User: The target is a putative restriction endonuclease domain-containing protein from Salinibacter.

Target sequence: MGRGRLGLSICEAAAMEERGAMNRARDRRPFEQRGILYLHRLFSSPLPYPRLVPDAMPTTKTHAEEHQEQWQEIVADPILRDLPYKVETNHRGQIVLSPHTTHHARQQKRIQETLDALLDAGEAFSEWPIATAGGTKQADVIWASETRFENMEETGEPPTLAPEVCVEVMSASNDWDEMEEKIALYRDAGADEVWVVDETGRVHFFADEELEQSDRAPDFPDTL

Starting nanobody, numbered sequentially along the chain: EVQLVESGGGVVQPGGSLRLSCAASGFTISDYLMYWYRQAAGIERELIAAISPSGITYYVDSVKGRFTISRDNSENTMYLQMNSLRAEDTGLYYCARLNPGPEIILGSDDYPSWGQGTLVTVSS

Co-folded model of the target and the binder:
Amino acid sequence: MGRGRLGLSICEAAAMEERGAMNRARDRRPFEQRGILYLHRLFSSPLPYPRLVPDAMPTTKTHAEEHQEQWQEIVADPILRDLPYKVETNHRGQIVLSPHTTHHARQQKRIQETLDALLDAGEAFSEWPIATAGGTKQADVIWASETRFENMEETGEPPTLAPEVCVEVMSASNDWDEMEEKIALYRDAGADEVWVVDETGRVHFFADEELEQSDRAPDFPDTL
Amino acid sequence: EVQLVESGGGVVQPGGSLRLSCAASGFTISDYLMYWYRQAAGIERELIAAISPSGITYYVDSVKGRFTISRDNSENTMYLQMNSLRAEDTGLYYCARLNPGPEIILGSDDYPSWGQGTLVTVSS
Repeated sequence: MGRGRLGLSICEAAAMEERGAMNRARDRRPFEQRGILYLHRLFSSPLPYPRLVPDAMPTTKTHAEEHQEQWQEIVADPILRDLPYKVETNHRGQIVLSPHTTHHARQQKRIQETLDALLDAGEAFSEWPIATAGGTKQADVIWASETRFENMEETGEPPTLAPEVCVEVMSASNDWDEMEEKIALYRDAGADEVWVVDETGRVHFFADEELEQSDRAPDFPDTL
Repeated sequence: EVQLVESGGGVVQPGGSLRLSCAASGFTISDYLMYWYRQAAGIERELIAAISPSGITYYVDSVKGRFTISRDNSENTMYLQMNSLRAEDTGLYYCARLNPGPEIILGSDDYPSWGQGTLVTVSS
């Protein structure tokens, strides 16, 4: 017989832009409507209670685990799934939409195929979700060893542990400030290396600092 | 140029019906998430219904079962069929489109395009 707390306190940890979360307690409506309700609560209808943010009650969950939990509701939203956008969240838990492009798709396929050709005992995937301290991000390409996949699975869905290699492909909608933030988030989540493919096709490899070549895949070209 | 033009508002008795229209130009309505909002006097606009590109619909509880969002792609027009109208349904009704962009943070004031609105008055 499980004894869970009622979920009323979700709203009490929020900053001003998260005041709509106070209305989410005990919401049992069908999943296909939750994404719209979540957005609606953020903007249109604060509670009559004037203070959204409670006194800081400590939680046992990390920020990454909070984003992991939120992601379950987001991926279940049929309207969000119907949109022609890649979905992520930011550090405030706001939904961030980015358009898919054919350039991105082609670059991701090339990177995935090259990683699978160069590395053994693991596998590359595209658009892999990672719950980071700064939101749930979908890395454009990842590579993980068989052991890392097992460890990632143990951290939940999506994992809070990053793959050994995370790759981001820059587009017109990105800048280097955004890439530096993702590098830090993936590294903090446990990635050994984070790569950024810039708009010219040059590959930048990062560990604690920028590397001239990948330690994991030294034969990976520095230009696509 | 993106334009949204609402029509079909008017004065109706409680329990009556109205059908609102949102004629779109400059884009194809079936490619976008489309909304109906309403604004009562002295209150901010509130979302009341939405329709996704594939036709998945959403309604707030206060209108569910009474209002139906739909569209006619051949006329590039979205509709709101409003039945069993109540005094609390009085307000300006707007259609809106989620704007495309390189990156969209949902809930930003920048994401919708708005029409000019059509007035619905439910009076006893």

Expert: All structures and outcomes here are computed predictions, untested by experiment.

User: Is the nanobody's G101T swap worth pursuing for binding?

Expert: No, it is predicted to bind far worse. G101, in CDR3, only grazes target Y85 and P99, and with threonine no reliable binding arrangement emerges. The loop may need glycine's backbone freedom.

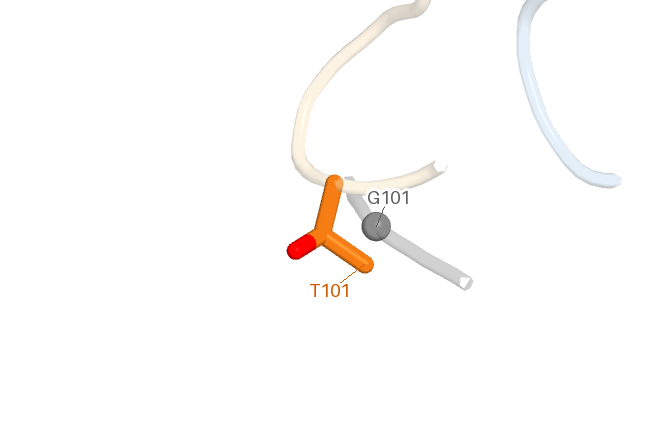
G101T, with no target residue near enough to draw; close-ups show old side chains gray, new ones orange and target residues blue. Here and below, any dashes link polar atoms that lie close in one sampled model; the text goes by what most predictions agree on, which may be fewer bonds.

User: Is the Y111D candidate predicted to be the better binder?

Expert: Yes, predicted better, and it becomes the parent sequence for later swaps. The binder shifts, but neither residue at this CDR3 position steadily touches the target, so contacts don't explain the gain.

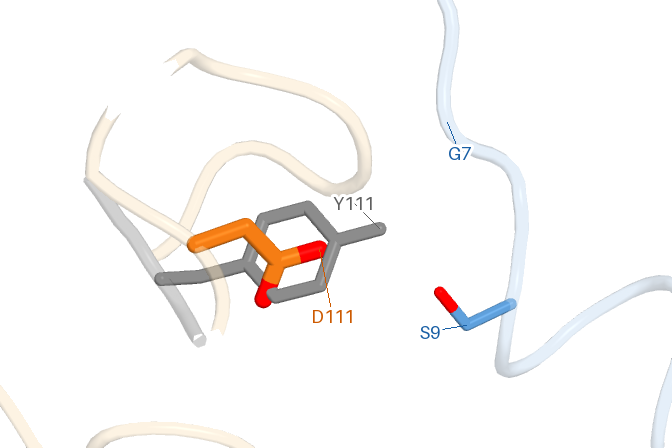
Y111D near target G7 and S9, with the old binder overlaid on the new pose.

User: How does Y35P affect the thermodynamic favourability of binding?

Expert: It is predicted to go down. Neither residue at this CDR1 position makes a lasting contact, yet the binder docks differently. Proline restricts the backbone and lacks an amide hydrogen, so it may distort the structure supporting the loops.

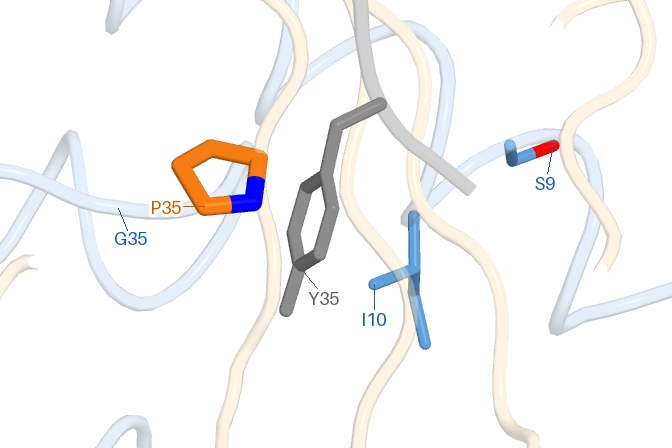
Y35P with target S9, I10 and G35.

User: Would Y58F disrupt binding?

Expert: No, predicted binding looks undisturbed. In the parent sequence, Y58 of CDR2 has no consistent partner. Phenylalanine, lacking the hydroxyl, rests against target L37 in a shifted pose. That hydrophobic contact brings no clear gain, so tyrosine stays.

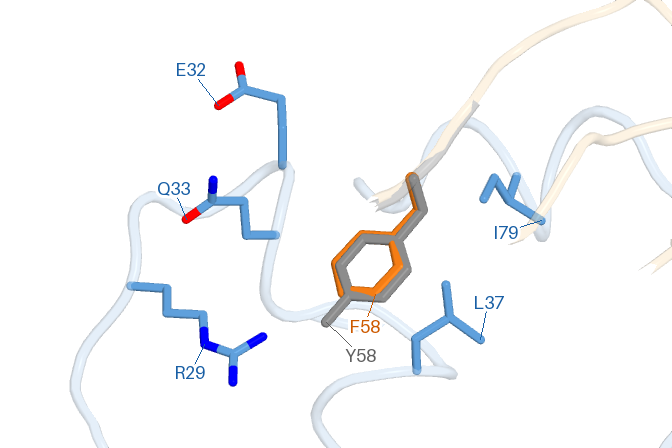
Y58F near target Q33, L37 and I79, with the old binder overlaid on the new pose.

User: Is the binder improved by L106M?

Expert: It appears not; predicted binding is about the same. L106 in CDR3 lies against target I95 and L97 and forms a backbone hydrogen bond with I95. Methionine keeps all this and, as the pose shifts, also reaches target F43 and L80. Its greater flexibility may offset the added packing. Leucine stays.

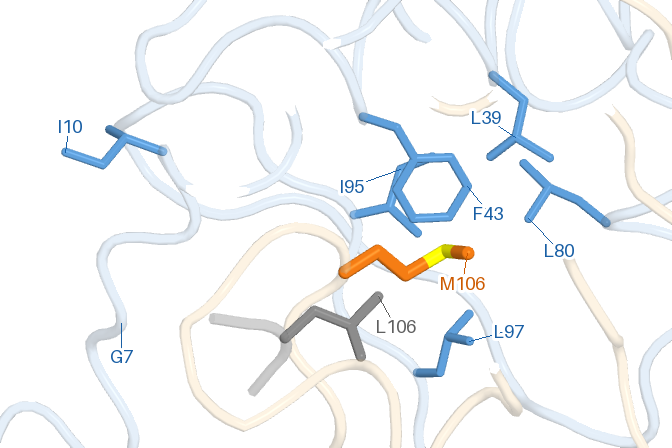
L106M among target F43, L80, I95 and L97.

User: Is G107S worth pursuing?

Expert: No, it is expected to bind worse. G107 in CDR3 skims target R5, L6 and G7, whereas serine skims target F43 and Q94. The binder shifts, and its P102 loses contact with target S173, suggesting that even a small side chain here displaces other parts of the loop.

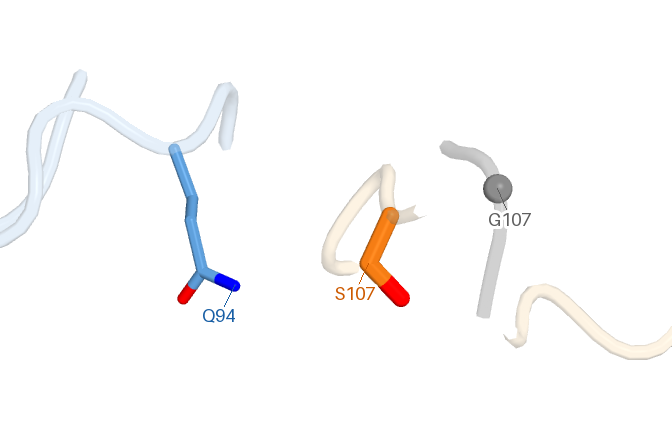
G107S beside target Q94, with the old binder overlaid on the new pose.

User: Is the S52Q candidate predicted to be the better binder?

Expert: No, predicted far worse. S52 in CDR2 nestles against I79 and D82 on a target helix and hydrogen-bonds to D82. With glutamine, the binder cannot be placed with confidence. Glutamine can donate hydrogen bonds too, but is probably too long for this spot.

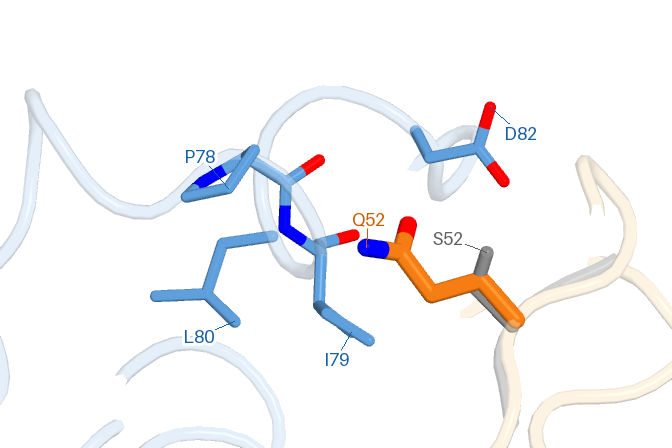
S52Q overlaid on the earlier pose, with target P78, I79, L80 and D82.

User: What does E103F do to the favourability of binding?

Expert: It goes down in the prediction. E103 in CDR3 leans on target V96, close to the like charge of target E178. Phenylalanine keeps the V96 contact in a shifted pose. Removing the repulsion is apparently not enough, perhaps because an aromatic ring is a poor neighbour for a carboxylate.

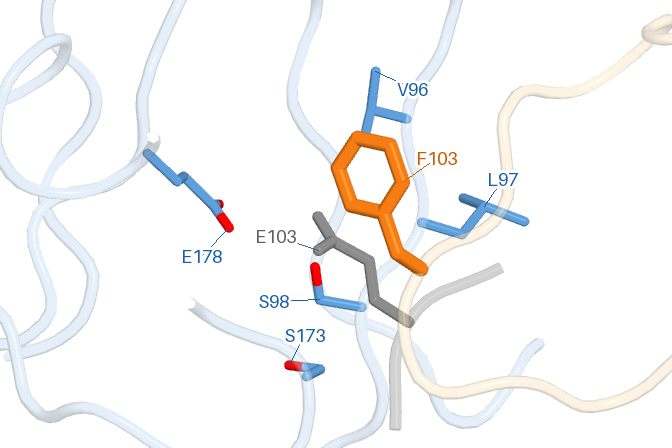
E103F with target V96, S173 and E178.

User: Would G107T disrupt binding?

Expert: Yes, predicted binding is severely disrupted. Glycine's faint contacts with target R5, L6 and G7 give way to threonine pressing on target Q94, and the binder moves. Branched threonine costs more than serine, which suggests this part of CDR3 needs glycine's small size or flexibility.

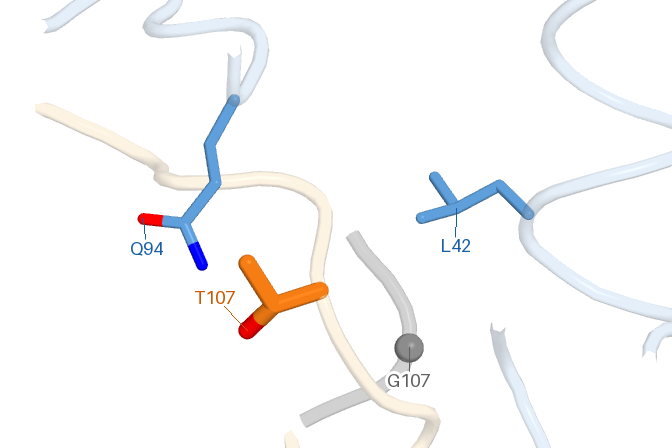
G107T near target L42 and Q94, with the old binder overlaid on the new pose.

User: Does I104M improve the binder?

Expert: It appears not; modelled binding worsens greatly. I104 in CDR3 sits against target Y85 and hydrogen-bonds, backbone to backbone, with target L97. Methionine retains that bond in a shifted pose but loses Y85. Isoleucine's compact, branched shape probably fits the aromatic ring better.

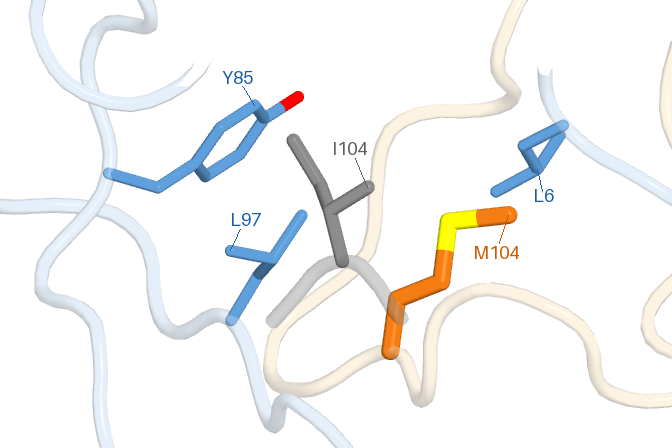
I104M with target L6, Y85 and L97.

User: Is the P53G candidate worth pursuing?

Expert: No, it is predicted to bind far worse. P53 in CDR2 rests on target L83, while glycine merely brushes target D82 and the binder sits differently. The swap likely costs both a hydrophobic contact and the rigidity that shapes this loop.

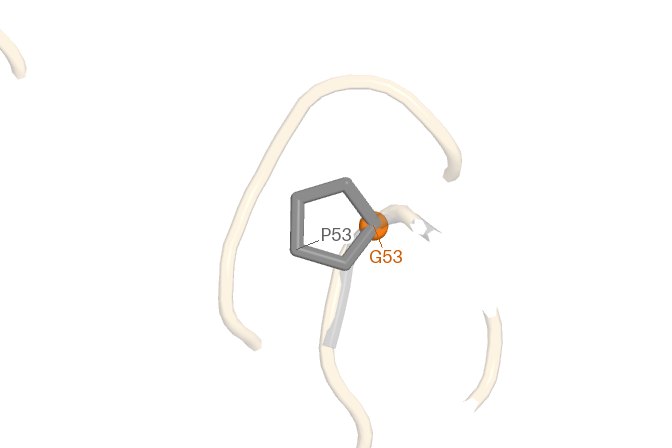
P53G, with the old binder overlaid on the new pose and no target residue near enough to draw.

User: Is the E103R candidate predicted to be the better binder?

Expert: Yes, predicted better, so E103R joins Y111D in the parent sequence. The pose adjusts, and arginine keeps the contact with target V96 while forming a salt bridge to target E178. Given the phenylalanine result, the gain plausibly comes from supplying an opposite charge, beyond just removing a like one.

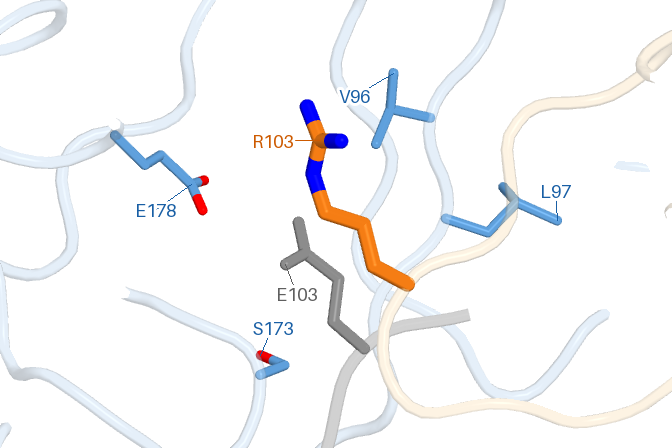
E103R with target V96, L97, S173 and E178.

User: How is the favourability of binding affected by M34T?

Expert: It is computed to fall. Neither residue at this CDR1 position holds a target contact, though the pose shifts. This side chain usually points into a nanobody's core, so a smaller, polar one may support the loop less well.

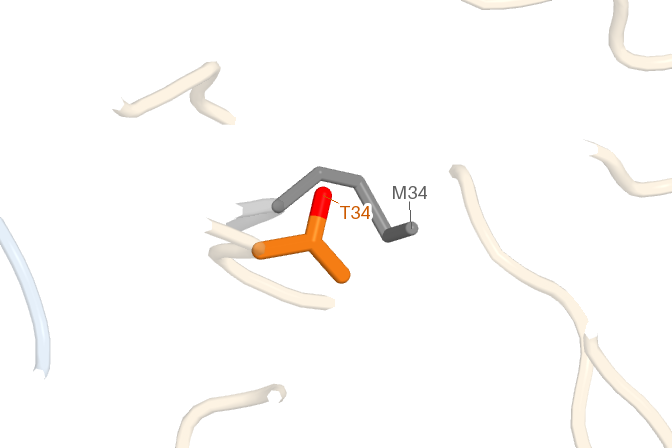
M34T, with no target residue near enough to draw.

User: Would P112I disrupt binding?

Expert: No, it enhances predicted binding and is carried into the parent sequence. Neither proline nor isoleucine at this CDR3 position steadily engages the target, leaving the gain unexplained by direct contacts. The binder shifts, possibly because the loop settles differently without proline's constraint.

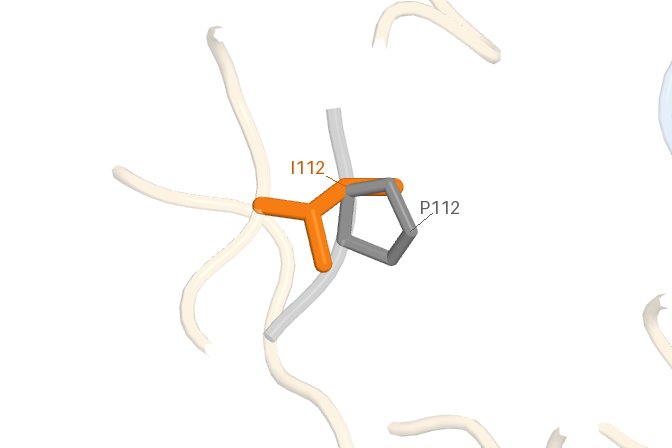
P112I, with no target residue in drawing range.

User: Is the binder improved by I105V?

Expert: It appears not; predicted binding worsens. Both side chains at this CDR3 position touch target Q94, but the valine candidate adopts a different pose. Isoleucine's extra carbon may help seat the loop along the target strand.

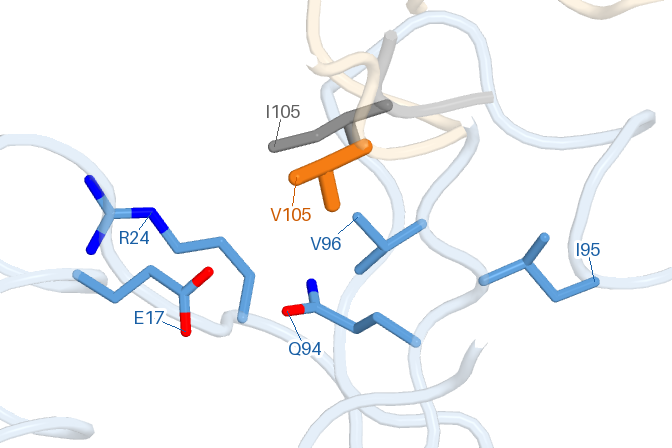
I105V with target Q94, I95 and V96.

User: Is S52V worth pursuing for binding?

Expert: No, it is expected to bind far worse. Serine's packing against target I79 and D82 disappears, along with its hydrogen bond to D82. Valine only grazes target L83 in a different pose. Together with glutamine's result, this suggests the site needs both small size and a hydroxyl.

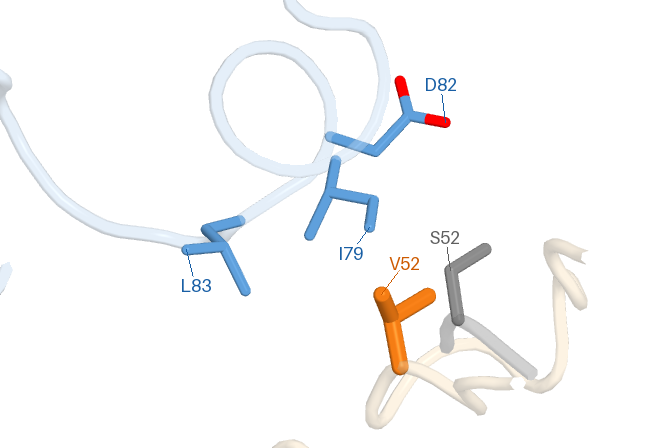
S52V with target I79, D82 and L83.

User: Which design comes out best, and what does this target want from a binder?

Expert: The best carries E103R, Y111D and P112I. It is predicted to bind far better than the starting nanobody, with a confidently modelled interface.

Final sequence: EVQLVESGGGVVQPGGSLRLSCAASGFTISDYLMYWYRQAAGIERELIAAISPSGITYYVDSVKGRFTISRDNSENTMYLQMNSLRAEDTGLYYCARLNPGPRIILGSDDDISWGQGTLVTVSS

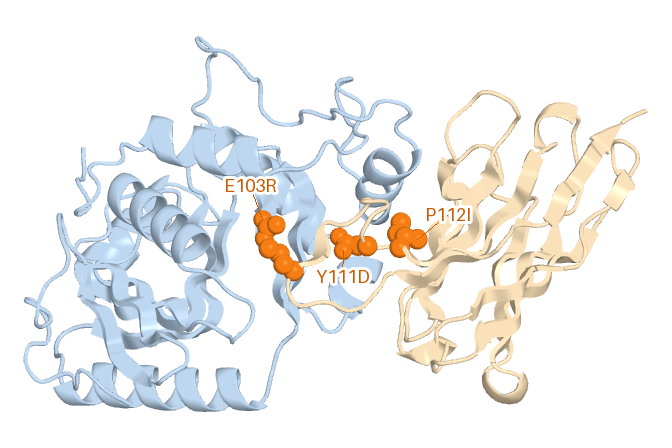
The final complex, with the target pale blue, the binder pale orange and side chains that differ from the start as orange spheres.

The predictions favour two main contact regions. In one, CDR3 runs along a target strand, with binder I104 and L106 forming backbone hydrogen bonds to target L97 and I95. Isoleucine is preferred at 104, against target Y85, and at 105, against target Q94, while 106 accepts leucine or methionine. Position 103, beside target V96, favours arginine over glutamate or phenylalanine, although its salt bridge to target E178 is not evident in the final model.

In the other, CDR2 meets the target helix spanning P78 to L83. Binder S52 and S54 hydrogen-bond to target D82, while binder P53, I56 and CDR1's L33 supply hydrophobic packing. Elsewhere in the final model, binder Y35 and L47 touch target F43, and binder Y58, where phenylalanine is tolerated, meets target I36 and L39.

The predictions also favour aspartate at binder position 111 and isoleucine at 112, though neither has a steady target partner. They argue against adding side chains at the binder's G101 or G107, enlarging S52, loosening P53 to glycine, or placing threonine at 34 or proline at 35.